Side-chain recognition between an antibody Fv and a Macrococcus toxin

The target is a toxin from Macrococcus, or possibly a single domain of it.

Target sequence: MPYGLSGLYLGNPNVILIKKKLPYKKSVEVLSEEIGHYFTSAGDITDYKKNAKQEAQARRKGYELIVNFDSLIEAWKFGIHNLYGMAEYFEVSQDFIMKSIDHLKQKYGLVVMHNNYRILLDPLNITQFHEVY

The site has two neighbouring parts. One is a helical stretch bearing Lys77 and Phe78, followed by a loop with Gly79 and His81. The other is a strand surface carrying Arg118, Leu120 and Asn125 through Gln128, which runs into a loop at Phe129 and His130. Together they offer positive charges, exposed nonpolar groups and hydrogen-bonding partners.

The binder is an antibody Fv, made of the variable domains of a heavy chain (HC) and a light chain (LC).

Starting design: VH: EVQLQESGPSLVKPSQTLSLTCSVTGDSITSGYWSWIRKFPGNKLEYMGYIFSDGFTYYHPSLKSRISITRDTSKNQHYLQLSSVTTEDTATYYCANQDFDYWGEGTLVTVSA VL: DIVLTQSPATLSVTPGDSVSLSCRASQSVNRFLHWYQQKSHESPRLLIKYASQSASGIPSRFSGSGSGTDFTLSINSVETEDFGMYFCQQQDLLPYTFGGGTKLEIK

Structure prediction before any mutation:
């Protein structure tokens, strides 16, 4: 990869380049970021990767591709209740998990109701509830 | 090691309120959710409800008008109250943790005149 | 509510036999099906979680299989300590529900 970059999104054609020999977890993180650029950009992403504002926007989008309320609920249902287990389940670093949850807290607040689940985001805790008709 | 223990009266009269305590050691009741289950004569198990780490509760719809689950986090205890009991509420009552890998010993509550 | 139907109701075996216990759900519960053992005067003991994962400290002669609606608990070479009640439980959708149980007894 040129210029020390781990990944690069080419807007035309729509191609993502990933540095060879990256560890698998880092490759997953790089891919999710580049997909974030695809959804937040219509042009050449090289300028976007140099723009701190556009990079932050793409990173936040990439977090939600991997760690979102649906995937958190799925992990929780399988008994995955700690940072180590989540990193293994999602196949990303623990740092990526922490940042993803921080992003969700900033966007949605500390208590979220999603698909009959009550989600606490600080600390992370999830339970099912059932509305009575 | 997580340990749970139920306590309360073993005999309750019809129309009274059944009240039980679950005492938890080895984990905090502000982590996960904590459940009540009962086993009727004839080996039928019924999930009654839970209290969640923030105090939010779920109750089985058939019990919702009569059940209350509360807690005292300073004592690390949670409580079951079932009002207006009948002989049909005679059962062994258990508390359990979120993953159901730790159960209390159970307490038989008989409802009779 | 999701109904879990266990069969047979009673299973009479000689120690050393291998057996299978059935649990059928009225709708898919995915892999969120768990198995418990309960002996007389004891609390339920978790054996198998998520259809096929052994719980902590459970002997390897216990195994589980299935997904969706049809589940099996297998006991390879039953030991005298294995006699008692066996229940399945679903944790996919509230209210969580239990099967009616299978009694494993000595022949």
């Amino acid at each position: 990869m040129p210029y020390g970059l781990s990944g690069l999104y080419l807007g035309n054609p729509n191609v993502i380049l990933i540095k060879k020999k990256l560890p698998y977890k880092k490759s997953v993180e790089v891919l999710s970021e580049e997909i974030g650029h695809y959804f937040t950009s219509a042009g050449d992403i090289t300028d976007y990767k140099k723009n701190a504002k556009q990079e932050a926007q793409a990173r936040r989008k990439g977090y939600e591709l991997i760690v979102n309320f649906d995937s958190l609920i799925e992990a929780w249902k399988f008994g995955i209740h700690n940072l180590y287990g989540m990193a293994e389940y999602f196949e990303v670093s623990q740092d990526f998990i922490m940042k993803s949850i921080d992003h969700l807290k900033q966007k949605y607040g500390l208590v979220v109701m999603h698909n009959n689940y009550r989600i606490l985001l600080d600390p992370l805790n999830i339970t099912q509830f059932h509305e009575v008709y | 090691e997580v340990q749970l223990q139920e306590s309360g009266p073993s005999l309750v009269k019809p129309s009274q309120t059944l009240s039980l305590t679950c005492s938890v050691t080895g984990d905090s009741i502000t982590s996960g959710y904590w459940s009540w289950i009962r086993k009727f004569p004839g080996n039928k198990l019924e999930y009654m409800g839970y209290i969640f780490s923030d105090g939010f509760t779920y109750y089985h719809p058939s019990l919702k008008s009569r059940i209350s689950i509360t807690r005292d986090t300073s004592k690390n205890q949670h409580y079951l109250q079932l009002s207006s009991v009948t002989t049909e509420d005679t059962a062994t009552y258990y508390c359990a943790n979120q993953d159901f890998d730790y159960w209390g010993e159970g307490t038989l509550v008989t409802v009779s005149a | 509510d999701i109904v879990l139907t266990q069969s047979p109701a009673t299973l009479s075996v000689t120690p050393g036999d291998s057996v299978s216990l059935s649990c059928r759900a009225s709708q898919s519960v995915n892999r969120f099906l768990h198995w418990y053992q309960q002996k007389s005067h004891e609390s339920p003991r978790l054996l198998i979680k998520y259809a096929s994962q052994s719980a902590s400290g459970i002997p390897s002669r216990f195994s589980g299989s299935g997904s969706g609606t049809d589940f099996t608990l297998s006991i390879n070479s039953v030991e005298t300590e294995d006699f008692g009640m066996y229940f399945c439980q679903q944790q996919d959708l509230l209210p969580y529900t239990f099967g009616g149980g299978t009694k494993l007894e000595i022949k």

Residues are numbered sequentially along each chain, without an antibody numbering scheme. Those marked HC or LC belong to the binder, and unmarked ones to the target. Each trial mutates the best design so far, called the parent, and is compared with it. All structures and binding effects described here are inferred by computation; none has been observed.

Trial 1. According to the prediction, HC Gly32→Arg + HC Phe56→Gly makes the binder much worse at holding the target. In the parent, HC Gly32 in CDR-H1 only grazes Asn125, while HC Phe56 in CDR-H2 lies against Arg118 and Phe129. An aromatic ring suits that spot, since it can pair with both a guanidinium group and another ring. The variant has no reliably modelled pose, so its contacts are unknown. Removing the ring and inserting a long cation where there was no side chain could each be costly, and the trial cannot separate them. The parent is retained.

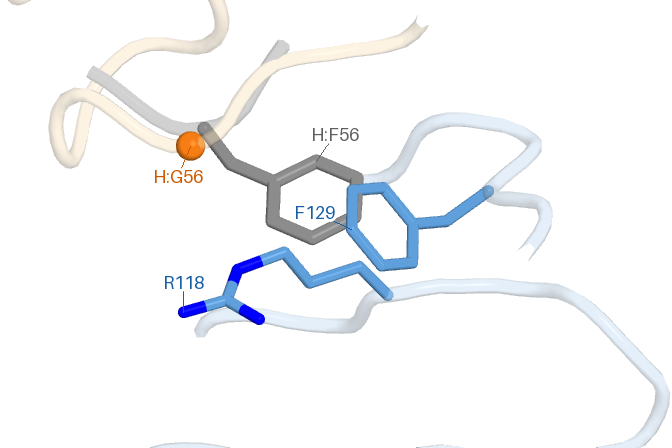
HC Phe56→Gly beside Arg118 and Phe129, with the old side chain in gray, the new residue in orange and target residues in blue. In every panel, a dashed line is a polar contact in that particular model; the text goes by what most predictions agree on, which may be fewer bonds.

Trial 2. Introducing HC Gly32→Asn into the binder decreases its predicted affinity for the target. Asparagine might in principle turn the glancing contact with Asn125 into a hydrogen bond, but no dependable pose emerges. Because this mutation stands alone, the loss belongs to position 32. Glycine takes little room and permits backbone angles that other residues resist, and either property could explain why neither arginine nor asparagine has served here. The glycine stays.

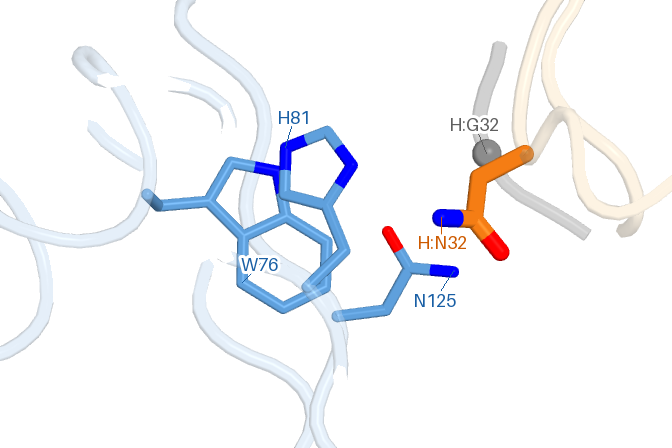
HC Gly32→Asn, shown with Trp76, His81 and Asn125.

Trial 3. The HC Tyr58→Leu + LC Leu94→Ile variant should bind the target far less tightly than the parent. Both positions face the loop at the end of the target's strand. HC Tyr58 in CDR-H2 rests on His130, and LC Leu94 in CDR-L3 lies against Gln128 and Phe129 while hydrogen-bonding to Gln128 through its backbone. The first mutation replaces a flat, polar-tipped ring with a purely aliphatic group, and the second moves a branch closer to the backbone. The variant cannot be placed with confidence, and this trial alone does not show which mutation matters. Neither is kept.

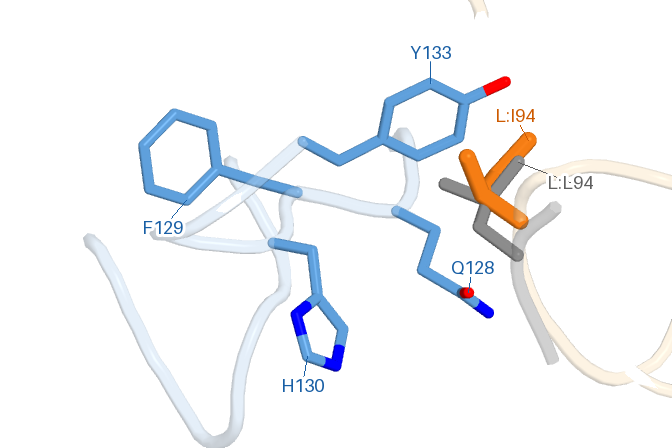
LC Leu94→Ile, shown with Gln128, Phe129, His130 and Tyr133.

Trial 4. The computed effect of HC Tyr50→Phe + LC Asp92→Glu is to lower affinity. In the parent, HC Tyr50 in CDR-H2 sits against Thr127 and hydrogen-bonds to it and to the backbone of Gln128. LC Asp92 in CDR-L3 forms a salt bridge with Lys77, and its backbone bonds to Lys77 and Gln128. Both mutations look conservative, yet phenylalanine lacks the hydroxyl and glutamate carries its charge one methylene farther out. Either could upset these polar contacts, although the pose is too uncertain to say. The parent stands.

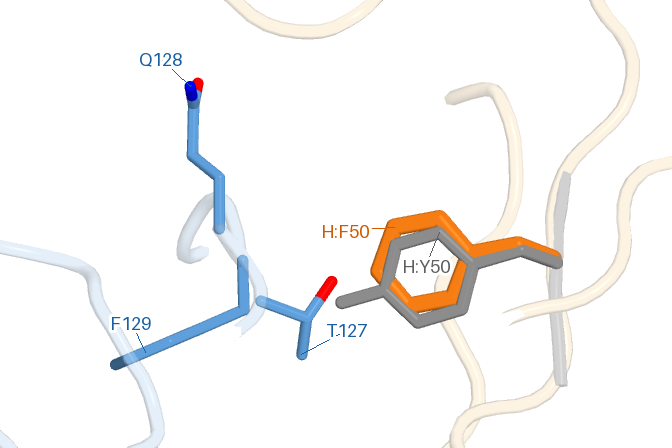
HC Tyr50→Phe near Thr127, Gln128 and Phe129, with the variant overlaid on the parent's pose.

Trial 5. Predicted binding affinity following HC Tyr50→His + LC Leu94→Ile is about unchanged. HC His50 keeps a hydrogen bond to Thr127, as a ring nitrogen can and phenylalanine cannot, but gives up the packing there and the bond to the Gln128 backbone. LC Ile94 preserves the leucine's contacts and adds both packing and a backbone hydrogen bond with His130. The gains and losses may cancel. Since isoleucine is tolerated here, suspicion for trial 3 shifts toward HC Leu58, though that mutation is not tested alone. The pair is not adopted.

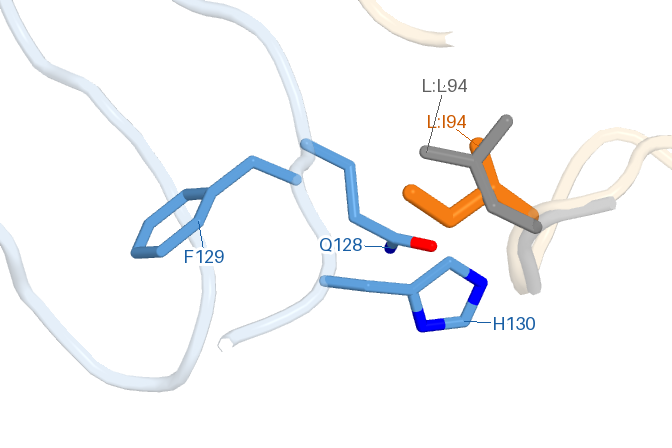
LC Leu94→Ile, shown with Gln128, Phe129 and His130.

Trial 6. According to the prediction, HC Tyr58→Asp makes the binder better at holding the target. Whereas the tyrosine simply leans on His130, the aspartate touches both Phe129 and His130 and hydrogen-bonds to the side chain and backbone of His130. Its neighbours join in: the backbone of HC Tyr59 bonds to His130, and both LC Leu94 and the framework residue HC Pro61 now pack against that histidine. A plausible reading is that a short polar side chain suits this loop better than a bulky ring, leaving it room to settle against the binder. This variant becomes the parent.

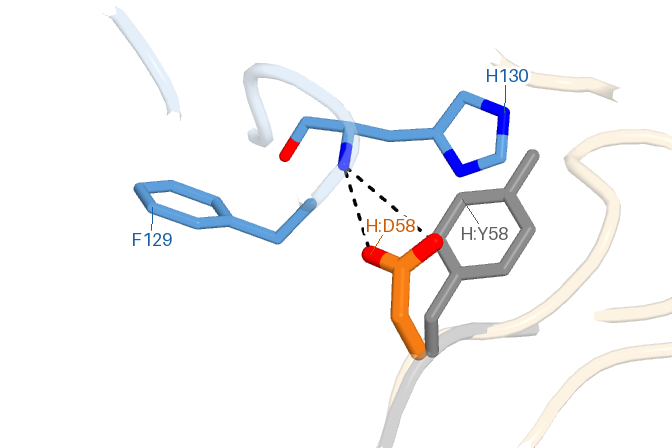
HC Tyr58→Asp, shown with Phe129 and His130.

Trial 7. Introducing HC Phe56→Thr + LC Tyr96→Arg is predicted to decrease affinity sharply. Threonine is too small to reproduce the ring's coverage of Arg118 and Phe129. LC Tyr96 in CDR-L3 only brushes Gln128, but arginine there would add a positive charge near the junction of the two variable domains. No trustworthy pose is obtained. Both variants lacking HC Phe56 fare badly, which suggests that the ring matters, although each carries a second mutation that may share the blame. The parent is unchanged.

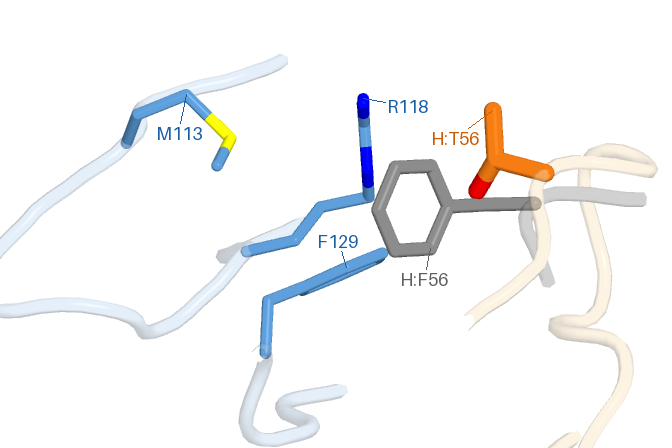
HC Phe56→Thr, shown with Met113, Arg118 and Phe129.

Trial 8. The HC Ser31→Glu variant should bind the target about as well as the parent. This CDR-H1 position makes only marginal contact with Asn125, before and after the mutation, and the new carboxylate finds no charged partner on the target. The side chain probably faces mostly solvent, which would explain why it accepts extra bulk when the adjacent HC Gly32 does not. The serine is retained.

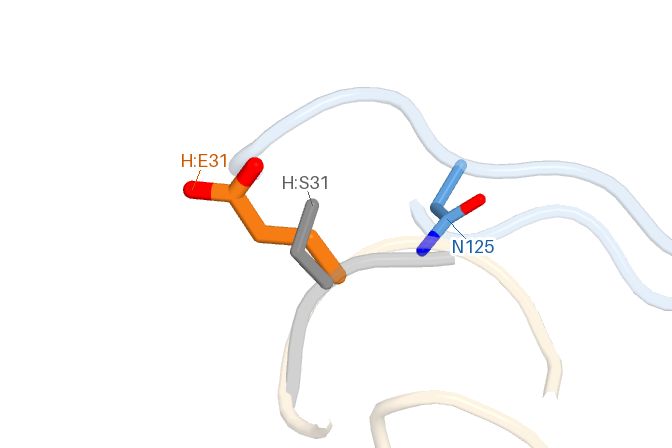
HC Ser31→Glu, shown with Asn125.

Trial 9. The computed effect of LC Tyr50→His + LC Gln91→Lys is to raise affinity. LC Tyr50 in CDR-L2 packs against Lys77 and Phe78 and hydrogen-bonds to the backbone of Lys77, Phe78 and Gly79. The smaller histidine keeps only the bond to the Lys77 backbone and the packing on Phe78. LC Lys91 in CDR-L3, like the glutamine before it, hardly reaches Lys77. Elsewhere, HC Tyr33 comes to rest on Thr127, which may reflect a small shift of the whole Fv. The contacts do not readily explain the gain, and neither mutation can be credited alone. Both pass into the new parent.

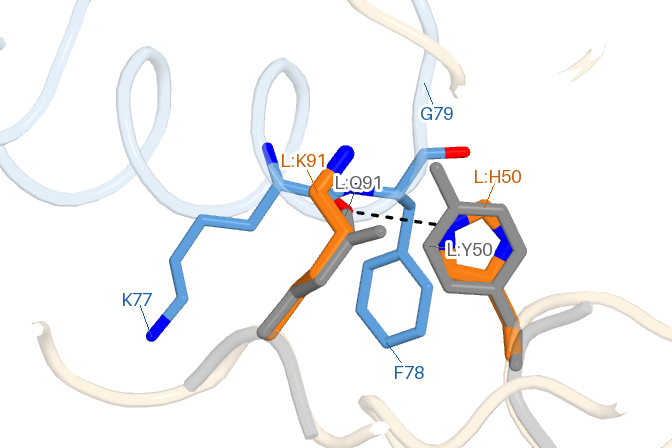
LC Tyr50→His + LC Gln91→Lys, shown with Lys77, Phe78 and Gly79.

Trial 10. Predicted binding affinity following HC Asp54→Gln + LC Pro95→Ser is much lower. In the parent, HC Asp54 in CDR-H2 forms a salt bridge with Arg118 and touches Leu120, while LC Pro95 in CDR-L3 lies against His130. Glutamine can hydrogen-bond but offers arginine no countercharge, and serine lacks the ring with which proline stiffens a loop. The variant's pose is unresolved, so a lost ion pair and a loosened loop both remain possible causes. The pair is discarded.

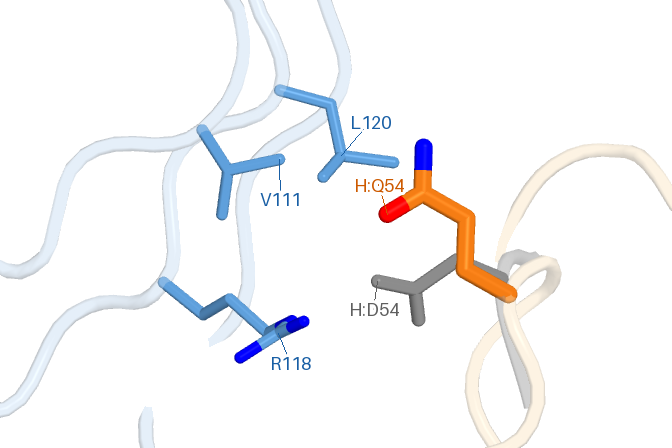
HC Asp54→Gln near Val111, Arg118 and Leu120, with the variant overlaid on the parent's pose.

Trial 11. According to the prediction, LC Asp92→Val makes the binder far worse at holding the target. Valine cannot form the salt bridge with Lys77, and its branching may also strain the stretch of backbone that bonds to Lys77 and Gln128. There is no reliable pose to confirm either effect, but the single mutation shows that this position is sensitive. Glutamate also appears in a variant predicted to bind less well, in trial 4, so the short reach of aspartate may count along with its charge. The aspartate stays.

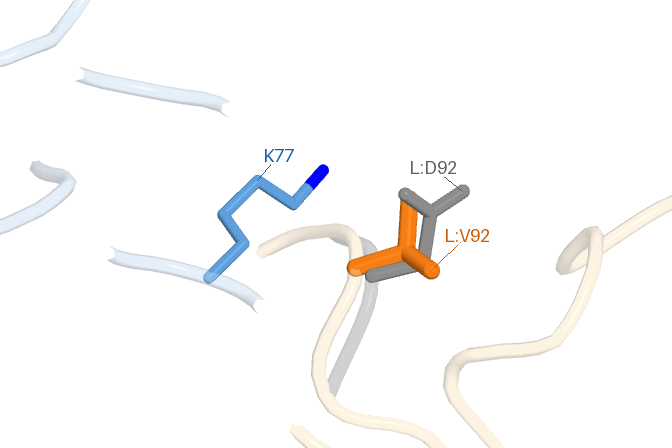
LC Asp92→Val near Lys77, with the variant overlaid on the parent's pose.

Trial 12. Introducing HC Tyr33→Asn into the binder greatly increases its predicted affinity. In the parent, this CDR-H1 tyrosine packs against Thr127 without bonding to it, whereas the asparagine forms a hydrogen bond. Threonine presents a hydroxyl as well as a methyl group, and a compact amide can satisfy that hydroxyl at close range. The improvement probably comes from this polar match, perhaps helped by relief of crowding. The variant becomes the parent.

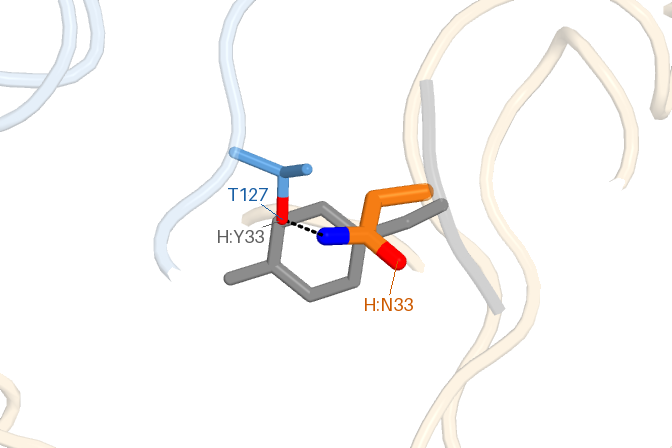
HC Tyr33→Asn, shown with Thr127.

Trial 13. The HC Ser53→His variant should bind the target much less tightly than the parent. The CDR-H2 serine hydrogen-bonds to Asn125, while the histidine merely skims Asn125 and Leu120. Other hydrogen bonds present in the parent also disappear, from the HC Gly32 backbone to Asn125 and from HC Asp99 in CDR-H3 to His81. The imidazole seems too large to take over the hydroxyl's role and may displace the neighbouring loops. The serine is kept.

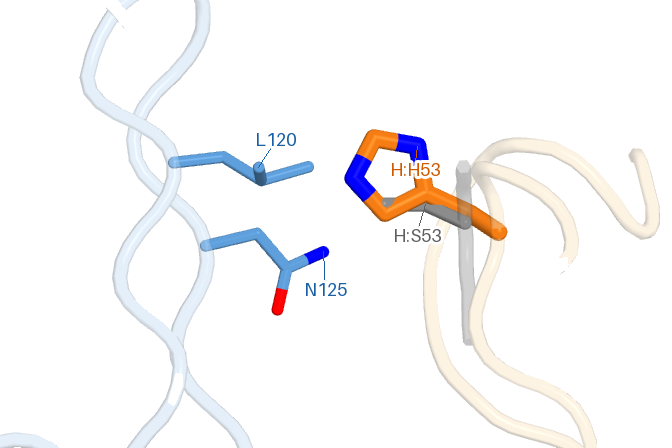
HC Ser53→His, shown with Leu120 and Asn125.

Trial 14. The computed effect of HC Phe52→Tyr + LC Leu93→Phe is to lower affinity steeply. HC Phe52 in CDR-H2 spreads across Arg118, Leu120, Asn125, Ile126 and Thr127. Tyrosine retains most of this packing, loses it at Arg118, and gains hydrogen bonds to the backbone of Arg118, Asn125 and Ile126. LC position 93 in CDR-L3 scarcely meets Gln128 with either side chain. As in trial 13, the bonds from HC Gly32 to Asn125 and from HC Asp99 to His81 are lost. Accommodating the hydroxyl may shift the heavy chain enough to outweigh the new bonds, though an indirect effect of LC Phe93 cannot be excluded. Neither mutation is kept.

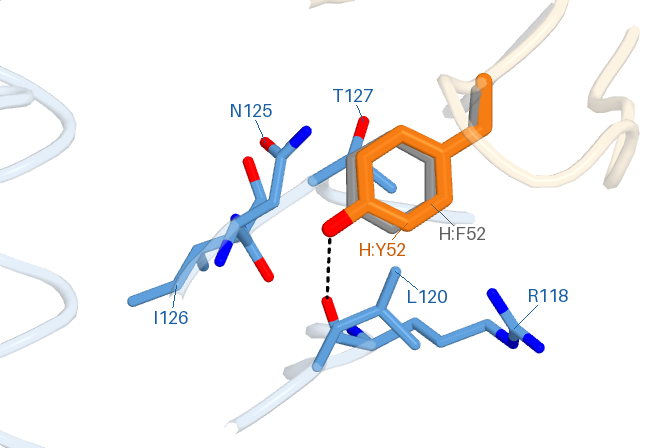
HC Phe52→Tyr, shown with Arg118, Leu120, Asn125, Ile126 and Thr127.

Trial 15. Predicted binding affinity following HC Asp58→Asn is essentially unchanged. The asparagine still lies against Phe129 but loses the aspartate's packing and hydrogen bonds with His130. The contacts of HC Tyr59 and LC Pro95 with His130 vanish too. That so much can go at no evident cost suggests that neither the negative charge nor these particular bonds account for the gain in trial 6. Small size and polarity, which both residues share, fit the results better. The parent keeps its aspartate.

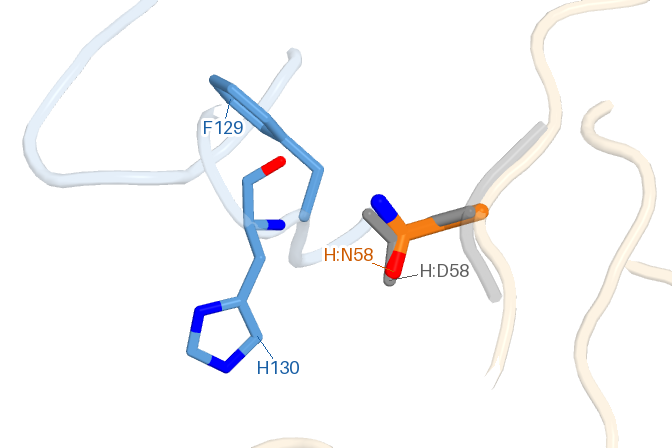
HC Asp58→Asn, shown with Phe129 and His130.

The best design overall is the variant from trial 12, which carries HC Tyr33→Asn + HC Tyr58→Asp + LC Tyr50→His + LC Gln91→Lys. Its interface is modelled with confidence, and it is predicted to bind far better than the starting design.

Final design: VH: EVQLQESGPSLVKPSQTLSLTCSVTGDSITSGNWSWIRKFPGNKLEYMGYIFSDGFTDYHPSLKSRISITRDTSKNQHYLQLSSVTTEDTATYYCANQDFDYWGEGTLVTVSA VL: DIVLTQSPATLSVTPGDSVSLSCRASQSVNRFLHWYQQKSHESPRLLIKHASQSASGIPSRFSGSGSGTDFTLSINSVETEDFGMYFCQQKDLLPYTFGGGTKLEIK

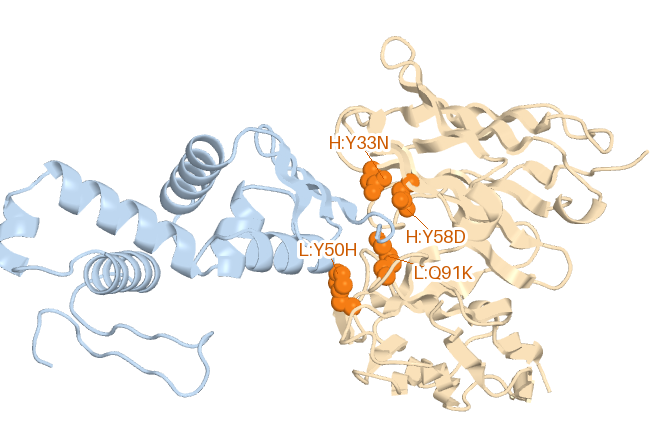
The whole final complex, with the target in pale blue, the binder in pale orange and the side chains that differ from the start as orange spheres.

On the target's strands, the predictions favor an aromatic core bordered by small polar residues. HC Phe52 and HC Phe56 supply the rings, and HC Asp54 answers the charge of Arg118, although all three are tested only in paired mutations. Single mutations give firmer support to glycine at HC 32 and serine at HC 53 beside Asn125, and to asparagine at HC 33 opposite Thr127. Thr127 also appears to want a hydrogen-bonding ring, tyrosine or histidine, at HC 50.

At the Phe129–His130 loop, the predictions favor a short polar residue at HC 58, charged or neutral, with a branched aliphatic side chain at LC 94. At the helix they favor aspartate at LC 92 against Lys77, along with histidine at LC 50 and lysine at LC 91 taken as a pair. The changes to avoid are added bulk at HC 32 or HC 53, loss of the acid facing Lys77 and, less certainly, loss of the acid or ring facing Arg118 or a hydroxyl added to HC Phe52. On this surface, side chains of fitting size and polarity appear to matter more than the sheer number of contacts.